The starting design is an antibody Fv that sits against a helix and neighbouring loop of its target, a PARP-type domain-containing protein from Eubacteriales (possibly just one domain of it).

Target sequence: MQDCRKCGLAVSDAAEPQQIRCYASGRLIPPADQLHRWQCLYYMEPVVEDGNVLTAEQLYLIKQAELDAQK

Starting design: VH: EVKLVESGGGLVQPGGSLKLSCAASGITFSKRWMSWVRQTPEKRLEWVAYISSDGSSTYYPDTVKGRFTISRDNAKNSLYLQMSSLRSEDTAMYYCARVYKVSSVIIGMDVWGAGTTVTVSS VL: DIQMTQSPSSLSASLGGKVTITCKASQDVSRQFAWYQHKPGKGPRLLIQYLLGKEPDIPSRFTGSGSGRDYSFSISNLEPEDIAIYYCLQIRSGATFGGGTQLEIK

Backbone model:
Amino acid sequence: MQDCRKCGLAVSDAAEPQQIRCYASGRLIPPADQLHRWQCLYYMEPVVEDGNVLTAEQLYLIKQAELDAQK
Amino acid sequence: EVKLVESGGGLVQPGGSLKLSCAASGITFSKRWMSWVRQTPEKRLEWVAYISSDGSSTYYPDTVKGRFTISRDNAKNSLYLQMSSLRSEDTAMYYCARVYKVSSVIIGMDVWGAGTTVTVSS
Amino acid sequence: DIQMTQSPSSLSASLGGKVTITCKASQDVSRQFAWYQHKPGKGPRLLIQYLLGKEPDIPSRFTGSGSGRDYSFSISNLEPEDIAIYYCLQIRSGATFGGGTQLEIK
Repeated sequence: MQDCRKCGLAVSDAAEPQQIRCYASGRLIPPADQLHRWQCLYYMEPVVEDGNVLTAEQLYLIKQAELDAQK
Repeated sequence: EVKLVESGGGLVQPGGSLKLSCAASGITFSKRWMSWVRQTPEKRLEWVAYISSDGSSTYYPDTVKGRFTISRDNAKNSLYLQMSSLRSEDTAMYYCARVYKVSSVIIGMDVWGAGTTVTVSS
Repeated sequence: DIQMTQSPSSLSASLGGKVTITCKASQDVSRQFAWYQHKPGKGPRLLIQYLLGKEPDIPSRFTGSGSGRDYSFSISNLEPEDIAIYYCLQIRSGATFGGGTQLEIK
């Protein structure tokens, strides 16, 4: 089980604050779809380094580099 | 404040051995990958080794593989480089460095020591 | 092995000016790439890593761009403290530094 609410690529949408926008797909993820059984390729837990929270964009680029290495 | 201090450099003859040490402070040493990097007299920087946070994985370029061994003692916050079968081209300033890694991706070497000099000469 | 071609090997510029240094990797490094400043008697200093951007406390006059195989690094408003050797680094596979660029201020 993965939870989009706990994903480091999740961004709050100011227009619909209860919905999360996924940085990887660009889609609004309504609450009913946020907890899911399928394995998201871009799922990544938030990263805090030296007191700094990495942004969704930073984590997306890191995940892309990781996935490219698997090709 | 993060600090890395290398020691153990010196003059050694070709074919000889030398063990370098790096003392770490101000970090959670056991949670970080570490590296050795050297600067040759020609001012080239050359990567020498990586070691994982628990010491279970090590990586070397072909130029030193089989001759150098990176190791660590997390209880002493210390990193080591055992060098053997030394050659004149191993003459360099040797730096230890902390590796910044997220997931399986290495991003860079973010903290460095001031280095220790190794001279391999007849 | 990934090869790194850094250009130029040396350059000289005036205070307040701008310089640009380039590196080309022999294959795509997926932004696993960084720039370092090295001064005598000190360890190298990380300036920019392309996945996370500029390090804290690095002046805004240091900038980087590029992706894939081609990366560039610029210093604007040059100051005397910028005299150093600058190195690019790929860290996609092992690690390979560029040959270095010695910056002089005239």

Residues are numbered sequentially along each chain, not by an antibody scheme. Antibody residues are marked heavy or light, and unmarked ones are the target's. Every structure and outcome here is a computed prediction, with nothing measured at the bench.

Heavy R32 and R98 form salt bridges to the loop's acidic E49/D50 pair. CDR-H3 covers V47, I62 and A65 and hydrogen bonds to E66, while the light chain follows the helix from Q58 to A69. Each step is compared with the template, the best design so far.

The first step combines heavy Y100N and V105Y in CDR-H3 with light L51D in CDR-L2, and is predicted to bind much more weakly. The original residues rest on E49 and the helix face around L61, I62 and A65; the variant cannot be placed reliably. Crowding from tyrosine or a carboxylate against nonpolar surface could be responsible.

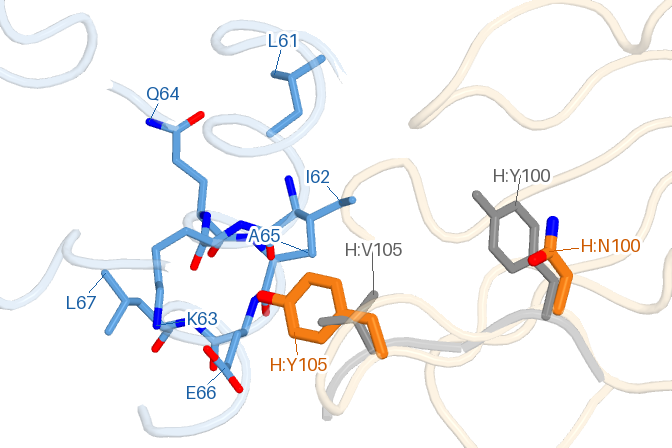
Heavy V105Y and Y100N, laid onto the earlier pose near target residues L61 to L67, with old side chains gray, new ones orange and the target's blue. Each close-up shows one of several predicted models, with close polar atoms joined by dashes; a bond that most other predictions lack is treated as absent in the text.

Heavy Y100F and S104T with light R92S leave predicted affinity about the same. Phenylalanine still lies against E49, and threonine keeps serine's hydrogen bonds to E66. In CDR-L3, light S92 gives up arginine's hold on A65, D68 and A69, which appears dispensable in this combination.

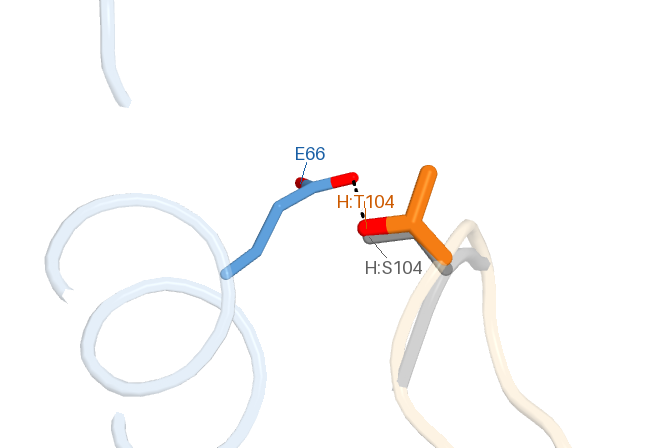
Heavy S104T beside target E66.

Light S30M, in CDR-L1, has little predicted effect. Methionine lies across A65 and D68, which serine only grazes. Meanwhile light L51 leaves A65 and light R92 loses its hydrogen bond to the D68 backbone, perhaps cancelling the gain.

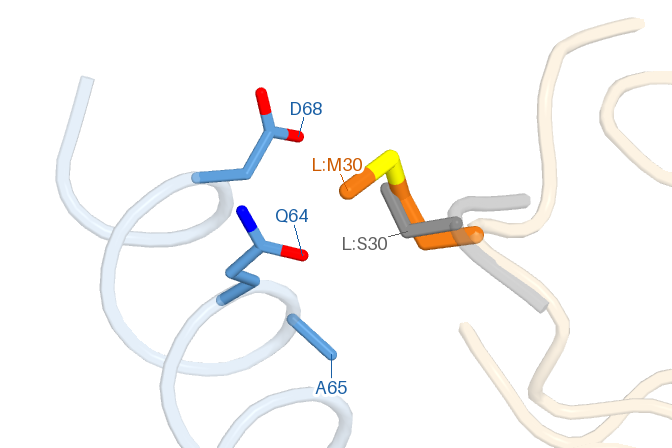
Light S30M with target Q64, A65 and D68.

With heavy I107L in CDR-H3, predicted affinity is again essentially unchanged. Either isomer offers I62 a nonpolar partner. Elsewhere, heavy V102 picks up L54 and light R92 stops packing against D68.

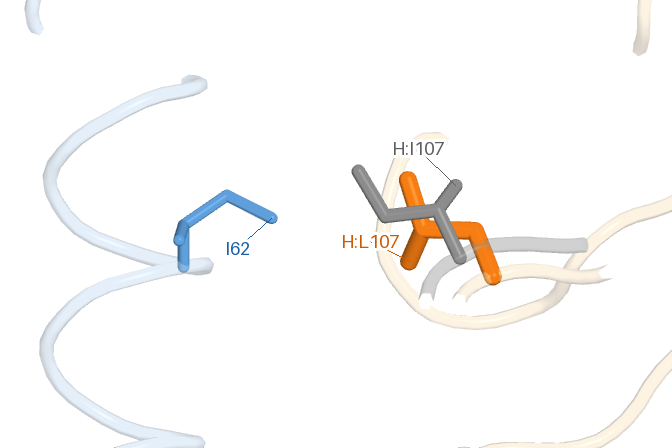
Heavy I107L next to target I62.

Heavy S103K and S104R together with light R92E are predicted to bind more weakly. Both CDR-H3 serines hydrogen bond to E66 in the template, whereas the variant has no dependable pose. Long basic side chains may not fit there despite their complementary charge, and light E92 would put an acid near D68.

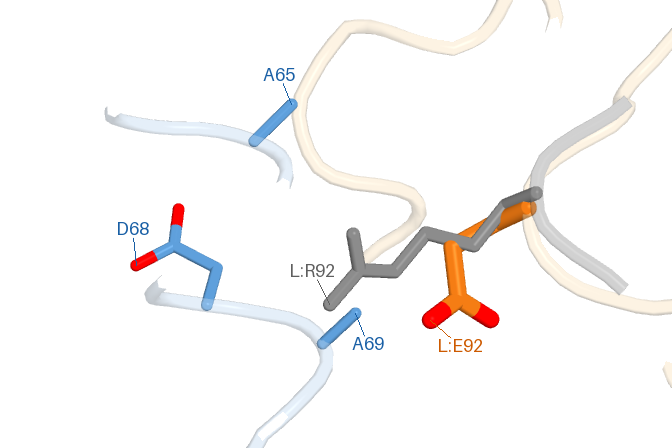
Light R92E with target A65, D68 and A69.

For heavy S104R paired with light R92S, the predicted effect is negative. Again the pose is uncertain. Light R92S is tolerated alongside heavy T104, so suspicion falls on the new arginine, probably too long for serine's close approach to E66.

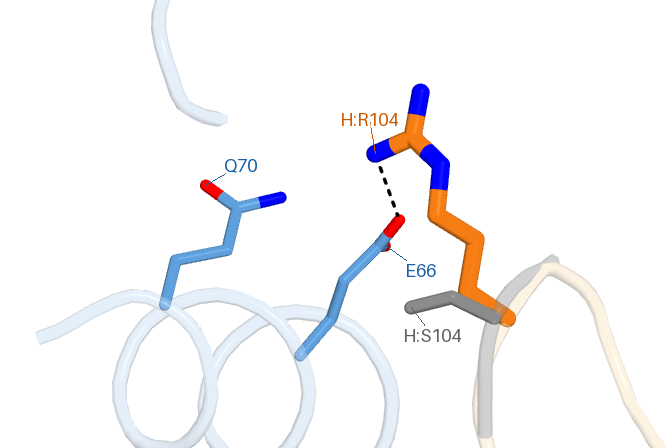
Heavy S104R near target E66 and Q70.

Heavy Y100T alone is predicted to bind more tightly and becomes the template. Threonine touches E49 as tyrosine does, so the ring is evidently unnecessary. The contacts do not explain the gain: heavy D110, already near D50, now also approaches the like-charged E49, while light L51 loses A65 and light L52 loses I62.

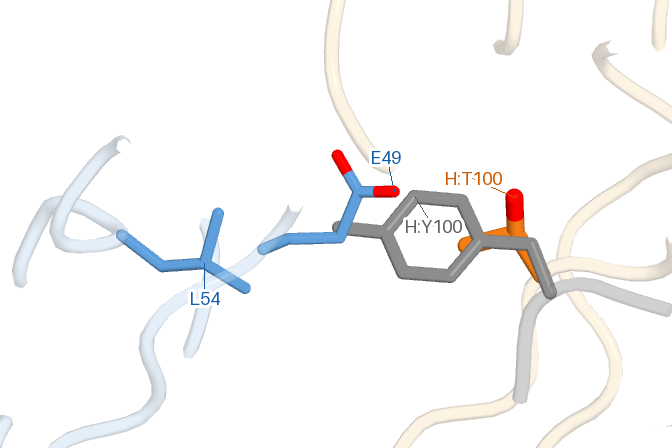
Heavy Y100T with target E49 and L54.

Predicted affinity is far lower with heavy R98G and light L51K. The first substitution removes the CDR-H3 salt bridge to D50, and the second puts a charge where leucine meets L61 and I62. No convincing pose emerges, and either change could be the cause.

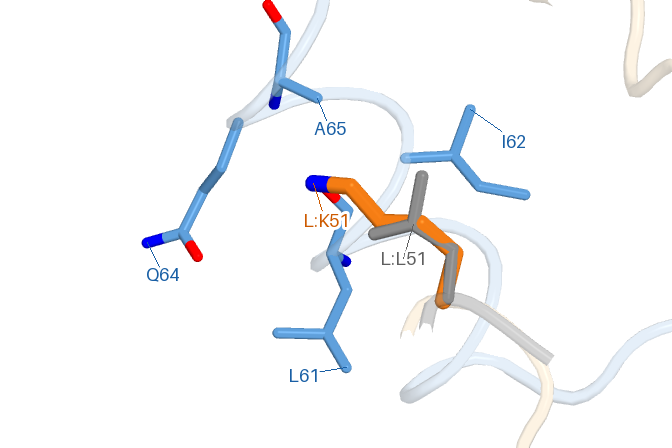
Light L51K, laid onto the earlier pose, with target L61, I62, Q64 and A65.

Heavy V102T with light L51W also has a strongly negative predicted effect. Valine and leucine cover the hydrophobic surface of V47, L61 and I62. Threonine adds a hydroxyl there and tryptophan adds considerable bulk, but without a trustworthy pose these remain only plausible explanations.

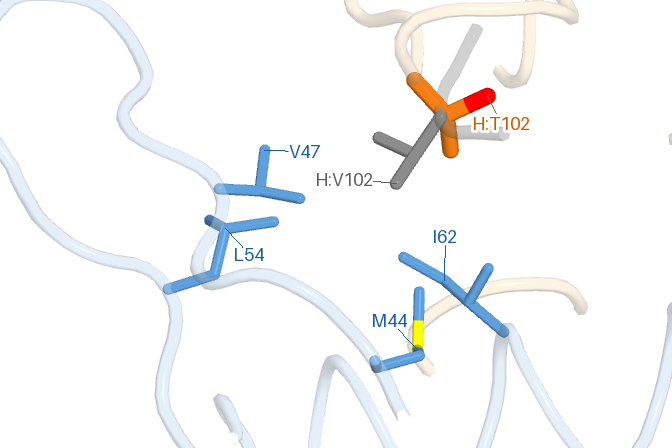
Heavy V102T among target M44, V47, L54 and I62.

The next step, heavy R98Y with heavy V102Y, is predicted to bind more weakly. Heavy Y102 retains V47 and I62 and reaches L54, and heavy D110 no longer lies near the acidic pair. Heavy Y98, however, makes no lasting contact, so losing the D50 salt bridge is the likelier cost.

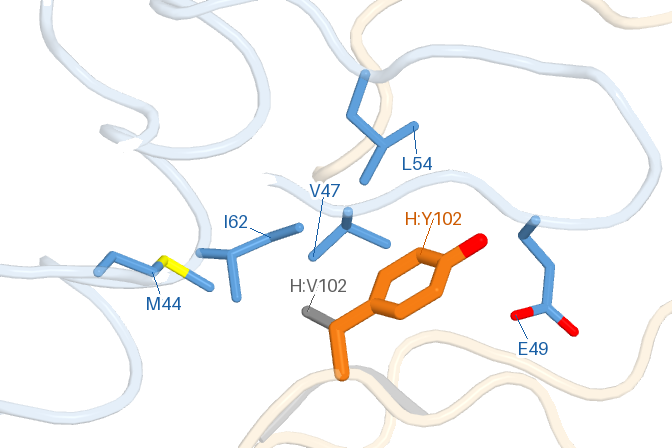
Heavy V102Y with target V47, L54 and I62.

Light L52S, in CDR-L2, lowers predicted affinity. The backbone hydrogen bond to Q58 survives, but leucine's packing against L54 and Q58 is gone. Since this substitution stands alone, it is good evidence that the nonpolar side chain matters.

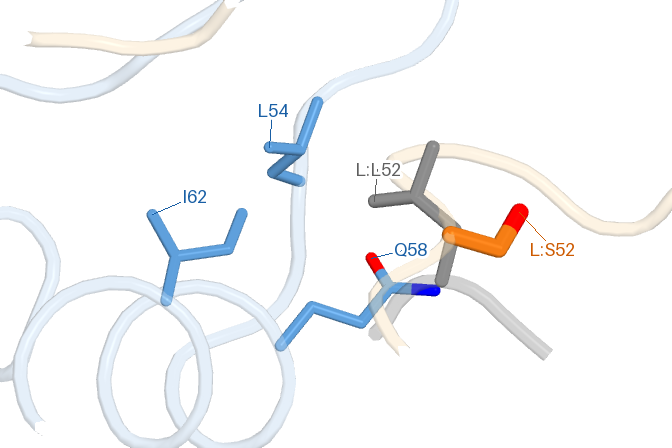
Light L52S with target L54, Q58 and I62.

Light R31K makes no appreciable difference to predicted affinity. This CDR-L1 arginine only brushes L61 and Q64, and lysine brushes L61, as suits a conservative exchange at the rim.

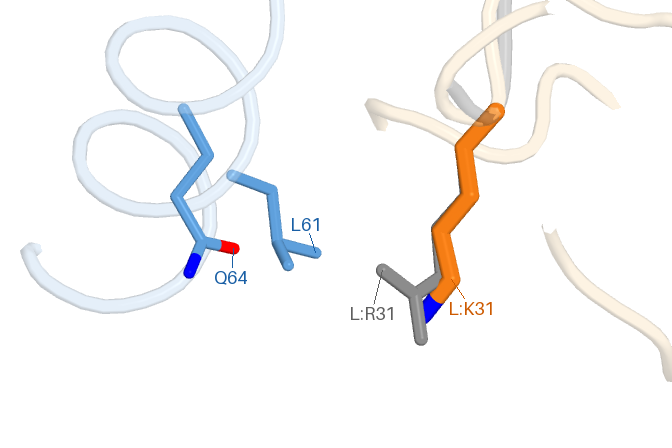
Light R31K near target L61 and Q64.

For heavy R32Y with heavy D110S, the predicted effect is positive, and both enter the template. Tyrosine in CDR-H1 gives up the salt bridges to E49 and D50 and scarcely reaches them. Serine in CDR-H3 makes no steady contact, but removes a negative charge beside those acids. Relief of that repulsion is the likely benefit, although neither substitution is tested alone.

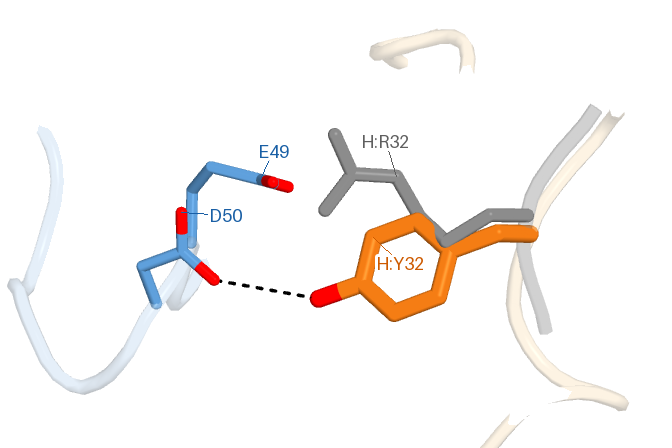
Heavy R32Y facing target E49 and D50.

Light L51Y is predicted to bind more weakly. Tyrosine keeps L61 and I62 and adds A65, but light S30 and Q32 lose their contact with A65, and light L52 loses its hydrogen bond to Q58. The ring seems to gain surface at its neighbours' expense.

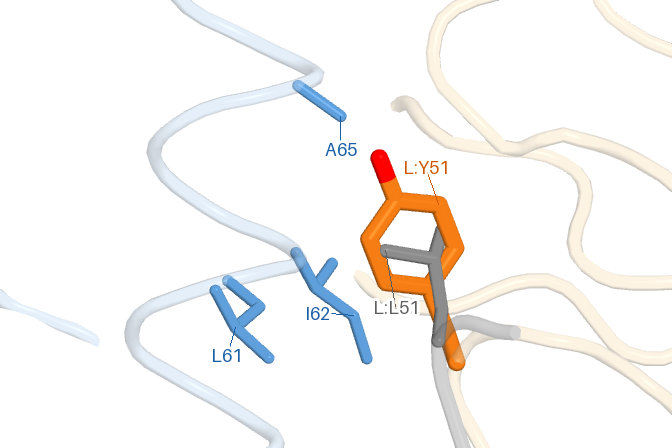
Light L51Y against target L61, I62 and A65.

Combining heavy V105R with light R31K and R92N gives lower predicted affinity. Heavy R105 still touches A65 and E66 but loses valine's contact with I62, and neither new light residue engages the target steadily. Earlier steps tolerate light K31 and the loss of light R92, which points to the valine without isolating it.

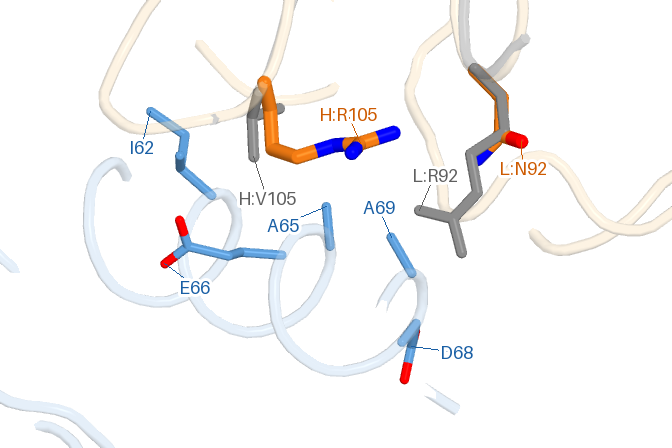
Heavy V105R and light R92N along target I62, A65, E66, D68 and A69.

Heavy Y32R with light S30M and R31K raises predicted affinity, and all are carried forward. The restored arginine regains its salt bridges to E49 and D50, now without heavy D110 nearby. Methionine trades serine's hydrogen bond to D68 for packing across Q64, A65 and D68, while lysine stays peripheral. Light R92 switches from the D68 backbone to a salt bridge with its side chain. Each light substitution alone is neutral on an earlier template, so the arginine may contribute most, though they could act together.

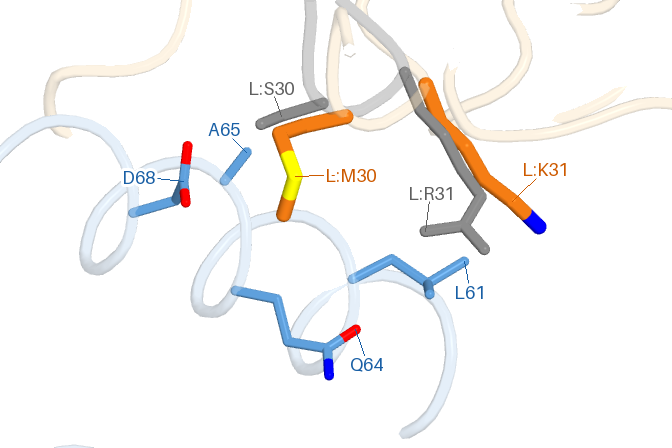
Light S30M and R31K with target L61, Q64, A65 and D68.

Heavy V102I with heavy S103A leaves predicted affinity roughly level, so the template stands. Isoleucine preserves the contacts with V47 and I62. Alanine cannot make serine's hydrogen bond to E66 and merely skims it and M44, apparently at little cost in this pairing.

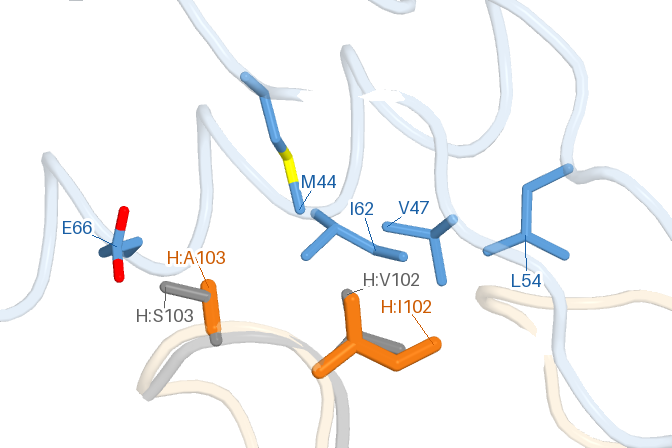
Heavy V102I and S103A with target M44, V47, L54, I62 and E66.

The best design overall differs from the start by heavy Y100T and D110S and light S30M and R31K. It is predicted to bind much more tightly than the starting Fv, with moderate confidence in the modelled interface.

Final design: VH: EVKLVESGGGLVQPGGSLKLSCAASGITFSKRWMSWVRQTPEKRLEWVAYISSDGSSTYYPDTVKGRFTISRDNAKNSLYLQMSSLRSEDTAMYYCARVTKVSSVIIGMSVWGAGTTVTVSS VL: DIQMTQSPSSLSASLGGKVTITCKASQDVMKQFAWYQHKPGKGPRLLIQYLLGKEPDIPSRFTGSGSGRDYSFSISNLEPEDIAIYYCLQIRSGATFGGGTQLEIK

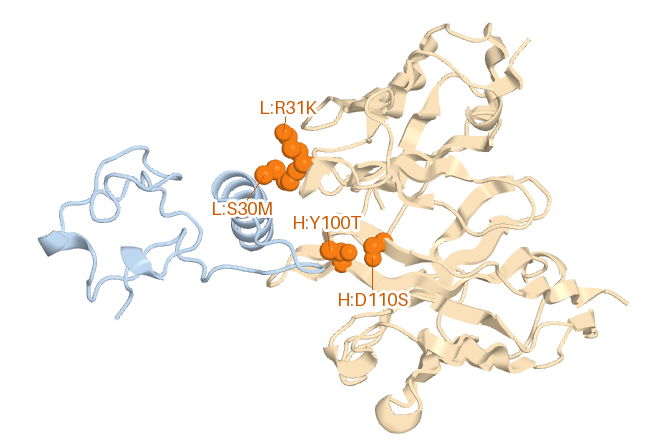
The whole final complex, target pale blue and antibody pale orange, with side chains that differ from the start as orange spheres.

For this target, the predictions favor arginines at heavy 32 and 98 facing E49 and D50, with threonine at heavy 100 and a neutral residue at heavy 110. The hydrophobic surface from V47 and L54 to L61, I62 and A65 is best met by aliphatic side chains: valine or isoleucine at heavy 102, valine at heavy 105, isoleucine or leucine at heavy 107, and leucines at light 51 and 52. E66 suits a small hydroxyl side chain at heavy 104, while light 30, 31 and 92 appear more forgiving. The predictions argue against a ring at light 51 or a serine at light 52 and, less directly, against an acid near E49 and D50, charge on the hydrophobic face, or long basic side chains crowding E66.